Interviewer: The site on this target, 6,7-dimethyl-8-ribityllumazine synthase from Staphylococcus aureus, mixes exposed hydrophobic side chains with charges of both signs. A binder has to cover the greasy parts while accommodating charged neighbours that prefer water. Our candidate is a helical minibinder of 89 residues.

The target sequence is: MNFEGKLIGKDLKVAIVVSRFNDFITGRLLEGAKDTLIRHDVNEDNIDVAFVPGAFEIPLVAKKLASSGNYDAIITLGCVIRGATSHYDYVCNEVAKGVSKVNDQTNVPVIFGILTTESIEQAVERAGTKAGNKGAEAAVSAIEMANLLKSIKA

The starting binder is: GARLNQLRREVRRLAALARRALRRYARTGDPRFRRRYGRFVNQLFDAAEDLDDLVQAGVPGAEAHRREVIRIIADLLRRKQRVEARRAQ

Backbone model:
């Protein structure tokens, strides 16, 4: 038996956690995610958005939303760009581990749509240009994972 | 071609408008100029997406121009970060 998540978002409820840091980039990610959800038949009224200051705050809010019982999937959107300091790797690792832990603790799919790039140019590339929109990709994954988990359930 | 040249002209115009709005925001703190800056930056993102179509179609010069637009957007975002950092002091 093959368990496969359909890319049909009808009746799915989705929450998006988006950080404000690098807001013009994360805003493009958010627009890409919302457009993609709607194009896959997610009702706009079934999409909730939570804004957080930075990527570090994403796992806390994602856990609260995932634990609420209200959502079939959570999308996390953020942008962490390597700066002059060595803290980039620490923030990226902490956020990735935090998001992964929410998946494990809640069994609600929490999709990692957070850009972690070496430059602003790379982040711009991933926000709706030749490399695609990471937010749009996260939205497709959210729909697929939500439907996949529903199909496995007894 | 003519479509690529039209996009080049629009990109230059949008970049100039964005820089001006950002300078006005830096001087005044008026959030209307930050919003205006944001609208021009979003239009530059839209231009980069339009250029992606020309790159996929194999239009000569489109790839180089697309890389230039990405650099322009990145420079604008760096400038905004500096302005916001100074205002937070």
């Amino acid at each position: 038996m093959n368990f496969e998540g359909k890319l049909i978002g009808k009746d799915l409820k989705v929450a998006i956690v988006v950080s404000r840091f690098n807001d013009f980039i994360t805003g493009r990610l958010l627009e890409g995610a919302k457009d993609t959800l709607i194009r896959h038949d997610v009702n706009e009224d079934n999409i909730d958005v939570a804004f957080v200051p930075g990527a570090f705050e994403i796992p806390l809010v994602a856990k609260k939303l995932a634990s609420s019982g209200n959502y079939d999937a959570i999308i996390t959107l953020g942008c962490v760009i390597r700066g002059a300091t060595s803290h980039y790797d620490y923030v990226c690792n902490e956020v990735a581990k935090g998001v992964s832990k929410v998946n494990d603790q809640t069994n609600v799919p929490v999709i990692f749509g957070i850009l972690t790039t070496e430059s602003i140019e790379q982040a711009v590339e991933r926000a709706g240009t030749k490399a695609g929109n990471k937010g749009a990709e996260a939205a497709v994954s959210a729909i697929e994972m939500a439907n996949l988990l529903k199909s496995i359930k007894a | 071609g003519a479509r690529l040249n039209q996009l080049r002209r629009e990109v230059r115009r949008l970049a100039a408008l964005a820089r001006r709005a950002l300078r006005r925001y830096a001087r005044t703190g008026d959030p209307r100029f930050r919003r205006r800056y944001g609208r021009f930056v979003n239009q530059l993102f839209d231009a980069a997406e339009d250029l992606d179509d020309l790159v996929q179609a194999g239009v000569p010069g489109a790839e180089a121009h697309r890389r230039e637009v990405i650099r322009i957007i990145a420079d604008l975002l760096r400038r905004k970060q500096r302005v916001e950092a100074r205002r937070a002091q």

Designer: Every structure and outcome here reflects a computed view of the interface, and none is a laboratory measurement. Each mutant is compared with the baseline, the best design up to that point.

Interviewer: Does I73W+K80H make the binder–target association less stable?

Designer: Yes, it is predicted to be far less stable. In binder helix 3, I73 rests against target V124, and tryptophan reaches target I25 as well. H80 still touches target F24 but lacks the lysine's salt bridge to target D23. Binder I70 also loses target V124, and binder E49 its bridge to target R28. The bulky indole may disturb the fit, though either replacement could be responsible.

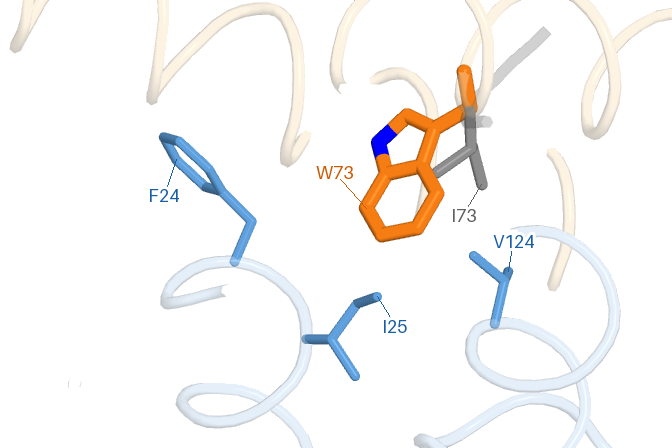
I73W is shown near target F24, I25 and V124, with the old side chain gray, the new one orange and target residues blue. Each close-up shows one of several predicted models, with close polar atoms joined by dashes; some don't hold up in repeat predictions, and the text doesn't count them.

Interviewer: Should G38Y+I70L+Q81Y be avoided?

Designer: Yes, predicted binding drops. In binder helix 2, G38 only grazes target F24, whereas tyrosine lies against it and hydrogen-bonds to target D23. Y81 retains the hydrogen bond to target N22, but L70 gives up target E121. Binder D46 and E49 lose their salt bridges to target R28, which may outweigh the gains. The start remains the baseline.

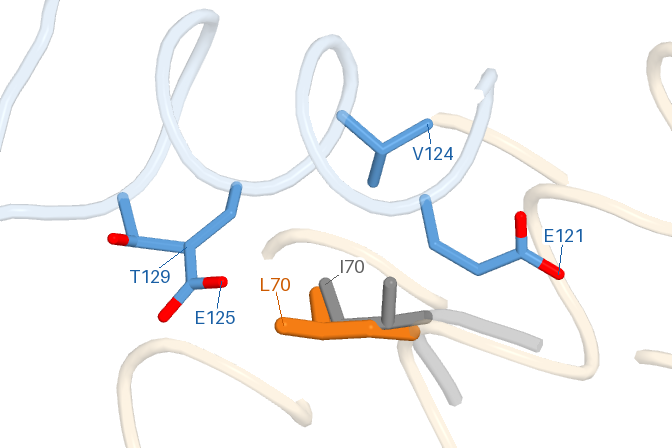
I70L is shown with target E121, V124, E125 and T129.

Interviewer: Say what E49M+R66Y does to the interaction with the target.

Designer: Nothing notable; the modelled interaction holds. M49 in helix 2 stays against target G128 but cannot form the salt bridge to target R28. In helix 3, Y66 replaces the arginine's bridge to target E125 with a hydrogen bond, keeps the bond to target T129 and adds another to the backbone of target K130. Gains and losses may cancel, and neither replacement is kept.

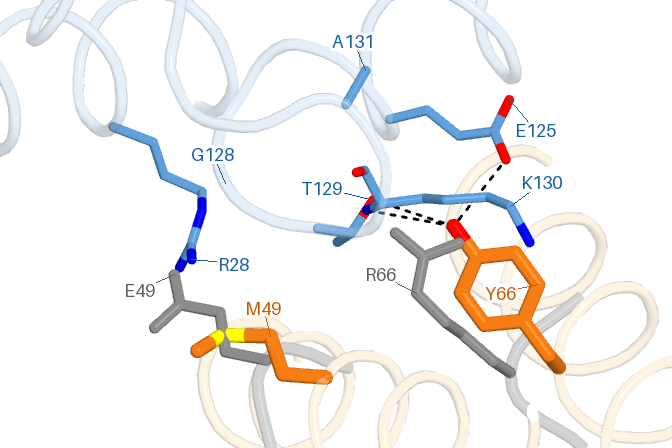
R66Y and E49M appear among target R28, E125, G128, T129 and K130.

Interviewer: Would D30N+N42G+R66M help or hurt?

Designer: Help, according to the prediction, and this becomes the baseline. Binder position 30 lies in a loop with no lasting target contact either way. Position 42 in helix 2 bonds to target R28 through its backbone, which glycine can still do. M66 trades polar links to target E125 and T129 for simple contact with T129, which binder F45 and A48 now touch too. Nonpolar cover may suit that threonine's methyl group, but no single replacement can take the credit.

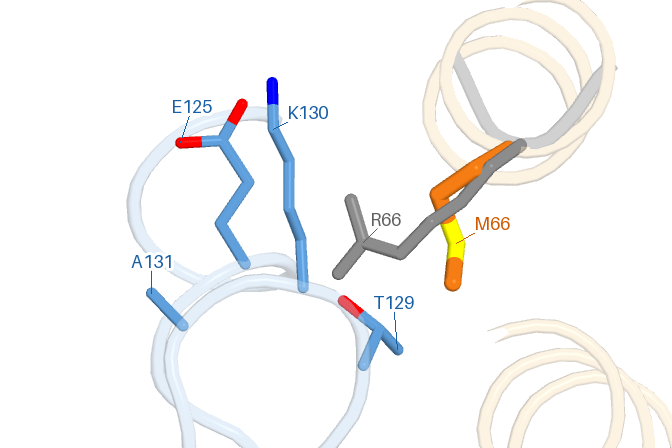
R66M is shown beside target E125, T129, K130 and A131.

Interviewer: Evaluate V41W+E49M: better binder, worse binder, or equivalent?

Designer: Equivalent, as computed, so the baseline stays. W41 in helix 2 meets target F24, as valine already does. M49 gives up the salt bridge to target R28 and only brushes target G128 and T129. Binder F45 gains contacts while M66 and I70 shed some, with no evident net benefit.

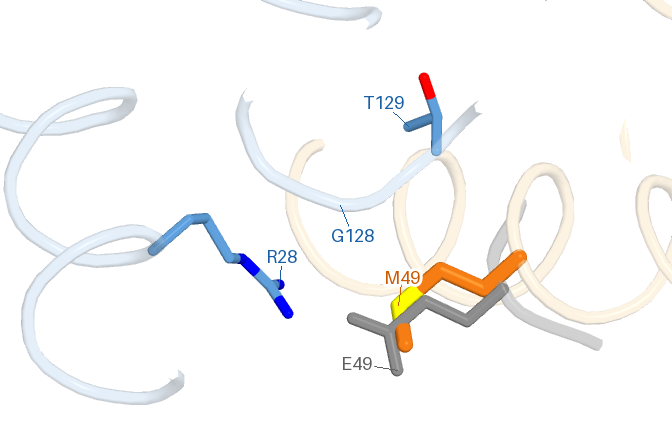
E49M is shown with target R28, G128 and T129.

Interviewer: Does the G42W+F45Y+I70Q mutant hold on to the target more tightly?

Designer: Seemingly not; its predicted grip loosens greatly. W42 spreads over target F24, G27, R28 and E31, but Y45 moves off target V124 and T129. I70 covers target E121, V124, E125 and K130, whereas polar Q70 hardly reaches V124 and E125. Uncovering the target's hydrophobic V124 is a plausible cost, though the replacements are not separated here.

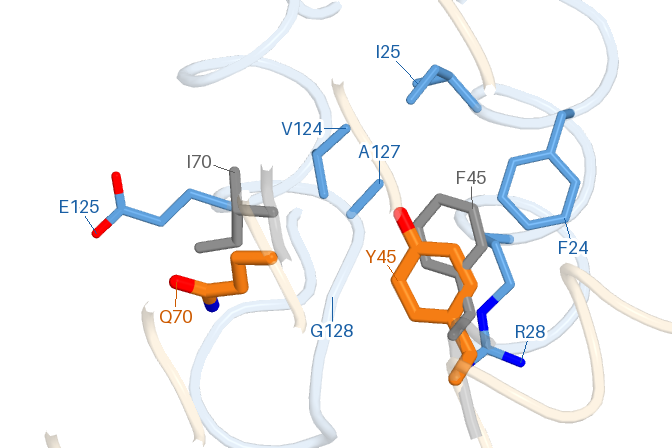
F45Y and I70Q appear with target F24, R28, V124, E125, A127 and G128.

Interviewer: Does G38A+M66R make the association less stable?

Designer: Yes, computed stability falls. A38 sets a methyl group against target F24, and R66 regains its salt bridge to target E125 and hydrogen bond to target T129. However, binder R34 loses its bridge to target D23, and G42 its backbone bond to target R28. An attractive local pairing need not improve the whole interface.

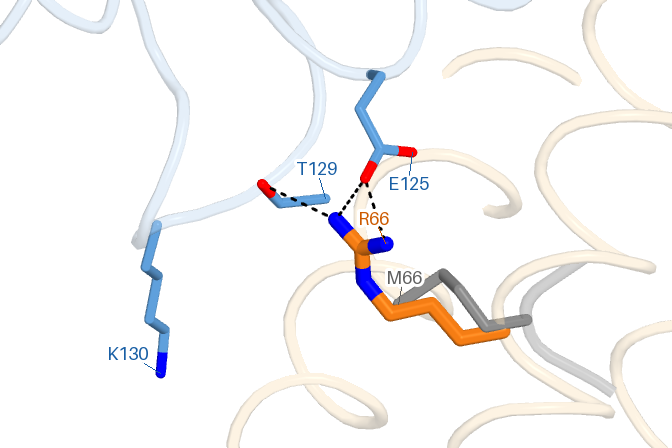
M66R is shown near target E125, T129 and K130.

Interviewer: Should A48Y be avoided?

Designer: Yes, binding is expected to drop. A48 in helix 2 touches target T129, and tyrosine extends to target V124, E125 and G128 too. Meanwhile binder F45 and M66 come away from T129, and G42 loses its bond to target R28. The large, rigid ring probably wins its contacts at its neighbours' expense.

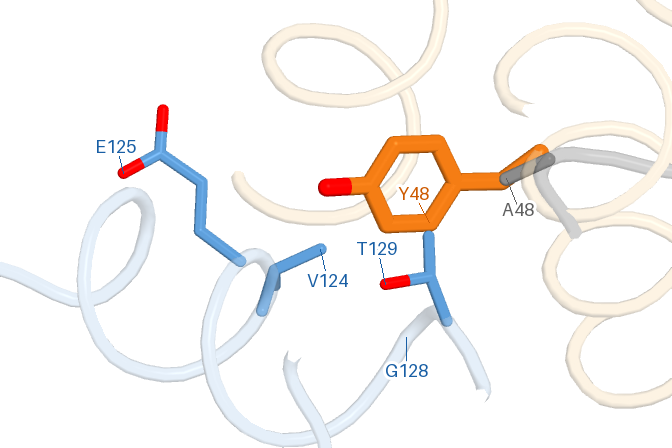
A48Y appears beside target V124, E125, G128 and T129.

Interviewer: What does F45M do to the interaction?

Designer: It loosens the predicted interaction. F45 in helix 2 spans target R28, V124 and T129. Methionine keeps these and adds target F24 and A127, yet binder G42 and E49 lose their polar links to R28, and Y37 leaves F24. A flexible chain may brace this region less well than a phenyl ring.

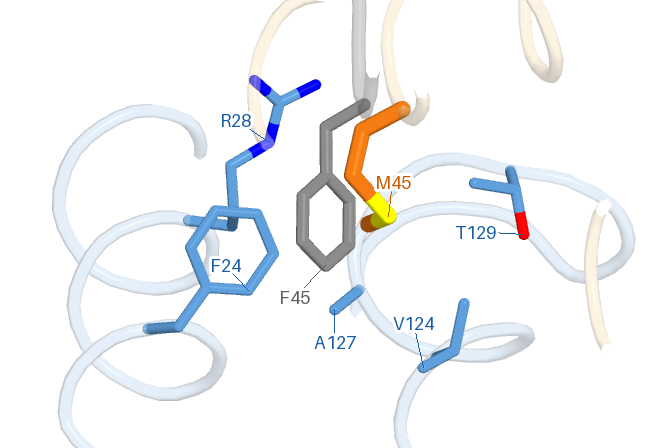
F45M is shown among target F24, R28, V124, A127 and T129.

Interviewer: Would A74R help or hurt?

Designer: Hurt, and by a large predicted margin. A74 in helix 3 sits against target I120 and E121. With arginine, no reliable bound arrangement emerges, so there are no new contacts to interpret. My inference is that a long side chain has no room here, even with an opposite charge nearby.

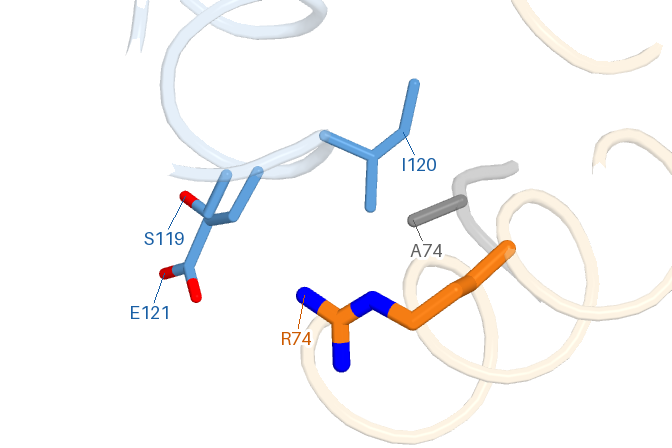
A74R is shown with target S119, I120 and E121.

Interviewer: Is A48L+Q81N a better binder, a worse one, or equivalent?

Designer: A better binder in the prediction, and the new baseline. L48 extends alanine's contact with target T129 to G128, while binder D52 also settles against T129. The shorter N81 in helix 3 loses the hydrogen bond to target N22 and only skims target I120. Leucine may fill a space that tyrosine overfills, although its effect is not isolated from Q81N.

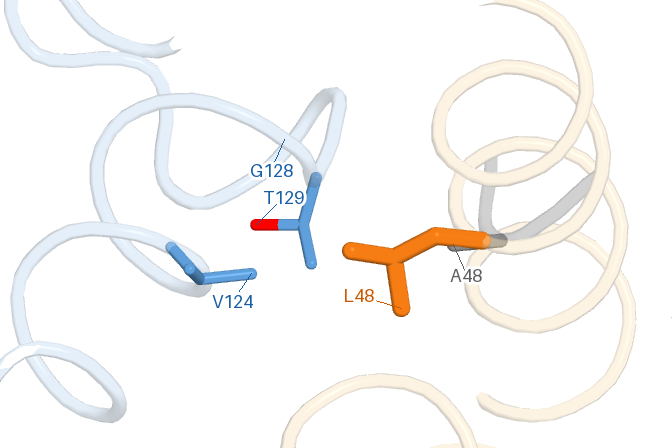
A48L appears next to target V124, G128 and T129.

Interviewer: Does the K80L mutant hold on more tightly?

Designer: Seemingly not; its modelled grip stays similar. Leucine keeps the contact with target F24 and drops the salt bridge to target D23. That bridge appears to add little, as is common when water competes for the charges. The baseline keeps K80.

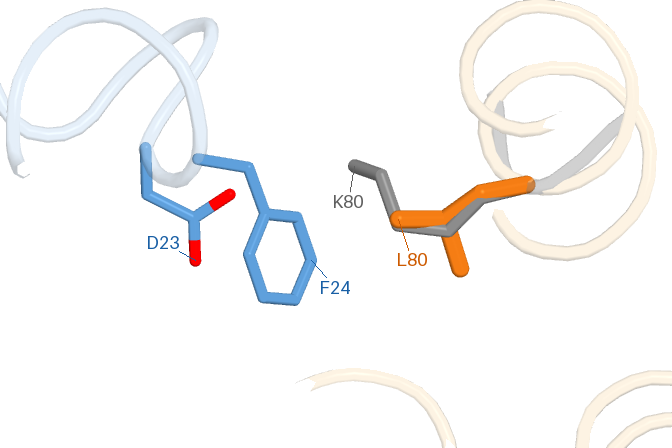
K80L is shown beside target D23 and F24.

Interviewer: Does G42F+D52S+N81Q make the association less stable?

Designer: No, predicted stability is about the same. F42 covers target F24, G27, R28 and E31, where glycine offers little, and Q81 recovers its bond to target N22. In helix 2, S52 still touches target T129 but loses the aspartate's hydrogen bonds to the backbone of target K130 and A131. These changes may offset one another, and none is carried forward.

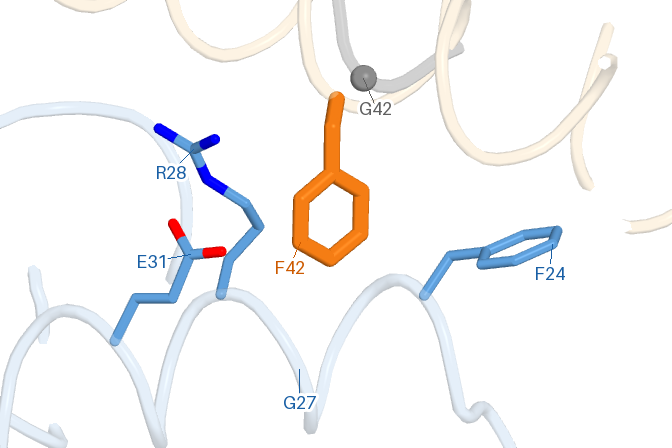
G42F appears with target F24, G27, R28 and E31.

Interviewer: Should K80F be avoided?

Designer: Not necessarily; it is computed to be neutral, and the baseline stands. Like leucine, phenylalanine touches target F24 without bridging to target D23. Pairing aromatic rings here seems to offer no net advantage over lysine.

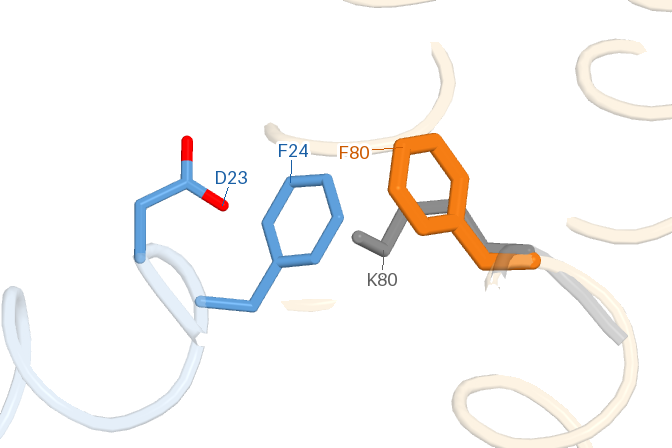
K80F is shown near target D23 and F24.

Interviewer: Say what D46Y+E49L does to the interaction.

Designer: It probably loosens it, though this prediction carries some doubt. Binder D46 and E49 in helix 2 both form salt bridges with target R28. Y46 scarcely reaches target E31, and L49 lies against target T129 and K130. Since mutants containing E49M are tolerated, replacing both acids may be the difficulty, but Y46 or L49 could also be unfavorable alone.

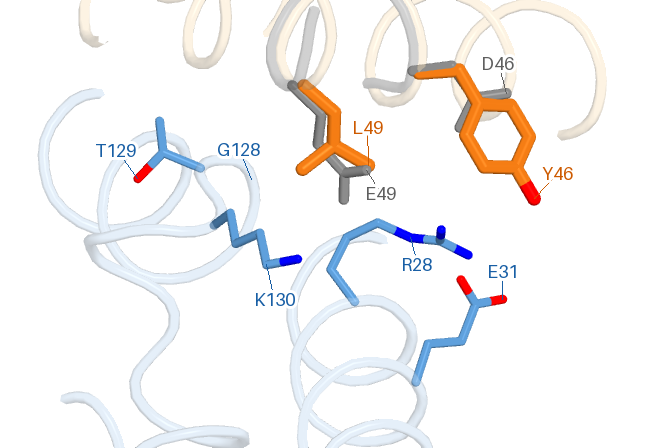
E49L and D46Y appear among target R28, E31, G128, T129 and K130.

Interviewer: Would D52S+K80L help or hurt?

Designer: Neither, really, as modelled, so the baseline is unchanged. S52 retains contact with target T129 and a hydrogen bond to the backbone of target K130, losing the bond to A131. L80 again keeps target F24 without the bridge to D23. Neither binder charge looks essential.

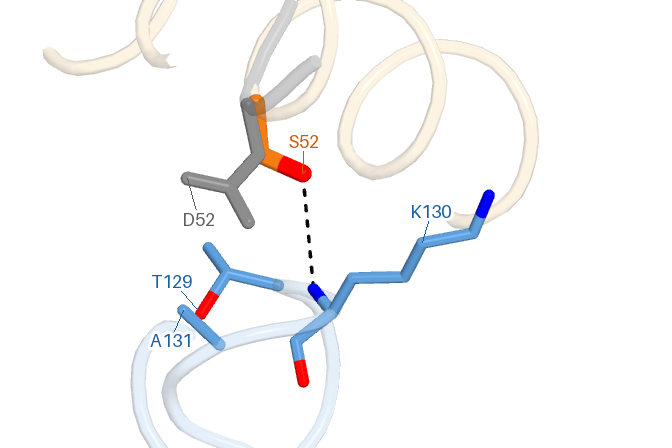
D52S is shown with target T129, K130 and A131.

Interviewer: Evaluate Y37L: better, worse, or equivalent?

Designer: A slightly better binder by prediction, and it becomes the baseline. Tyrosine and leucine both lean on target F24 from helix 2, and binder K80 loses its bridge to target D23. The contacts do not explain the small gain.

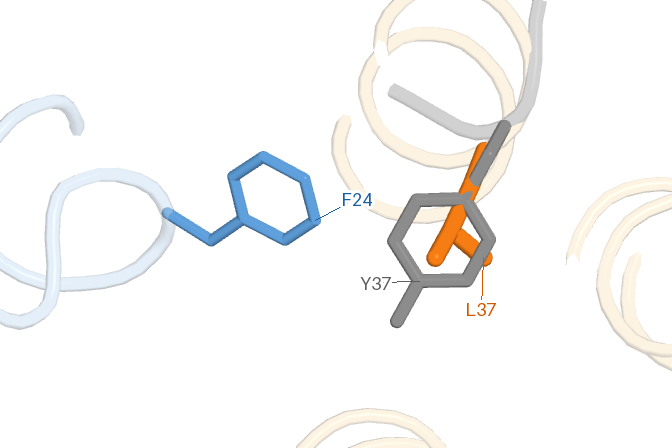
Y37L is shown beside target F24.

Interviewer: Does the G42W mutant hold on more tightly?

Designer: Seemingly not; its predicted grip is similar, so glycine stays. Tryptophan preserves the backbone bond to target R28 and adds contact with target G27, R28 and E31. Its tolerance here suggests that the large drop with G42W+F45Y+I70Q owes more to the other replacements, although the baselines differ.

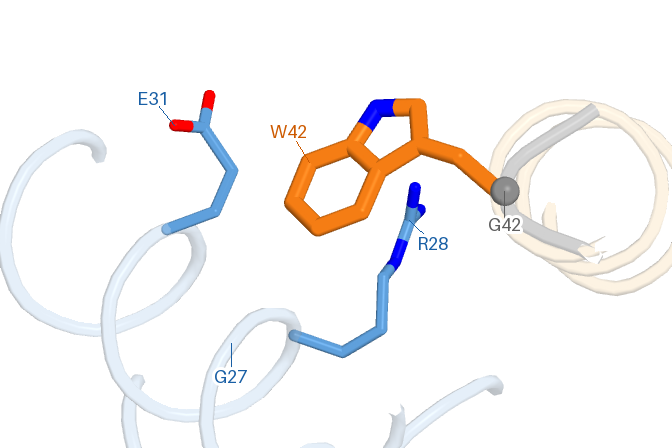
G42W appears next to target G27, R28 and E31.

Interviewer: Which design comes out best overall?

Designer: The one carrying D30N+Y37L+N42G+A48L+R66M+Q81N, which is predicted to bind far better than the start and has a confidently modelled interface.

Its sequence is: GARLNQLRREVRRLAALARRALRRYARTGNPRFRRRLGRFVGQLFDALEDLDDLVQAGVPGAEAHMREVIRIIADLLRRKNRVEARRAQ

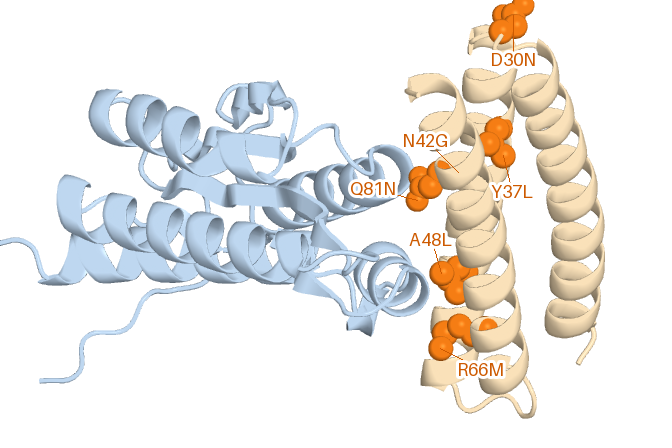
The whole final complex is shown with the target pale blue, the binder pale orange and the side chains that differ from the start as orange spheres.

Interviewer: What does this target want from a binder?

Designer: The predictions favor well-fitted nonpolar side chains on helices 2 and 3. Binder F45, I70 and I73 cover target V124, a small A74 sits against target I120 and E121, and binder L37, V41 and L77 gather around target F24. Near target T129, the favored combinations have leucine at binder position 48 and methionine at 66.

Around that core, the best model pairs binder D46 and E49 with target R28, binder R34 with target D23, binder D53 with target K130, and binder R78 with target E121, though their individual worth is unsettled. Binder position 42 accepts glycine or large rings, 52 accepts serine, and 80 accepts hydrophobic side chains.

The predictions argue against arginine at binder position 74, tyrosine at 48 and methionine at 45. Less directly, they discourage tryptophan at 73, glutamine at 70 and replacing both acids that face target R28. They favor side chains that fit while preserving their neighbours' contacts, and extra contact alone often earns nothing.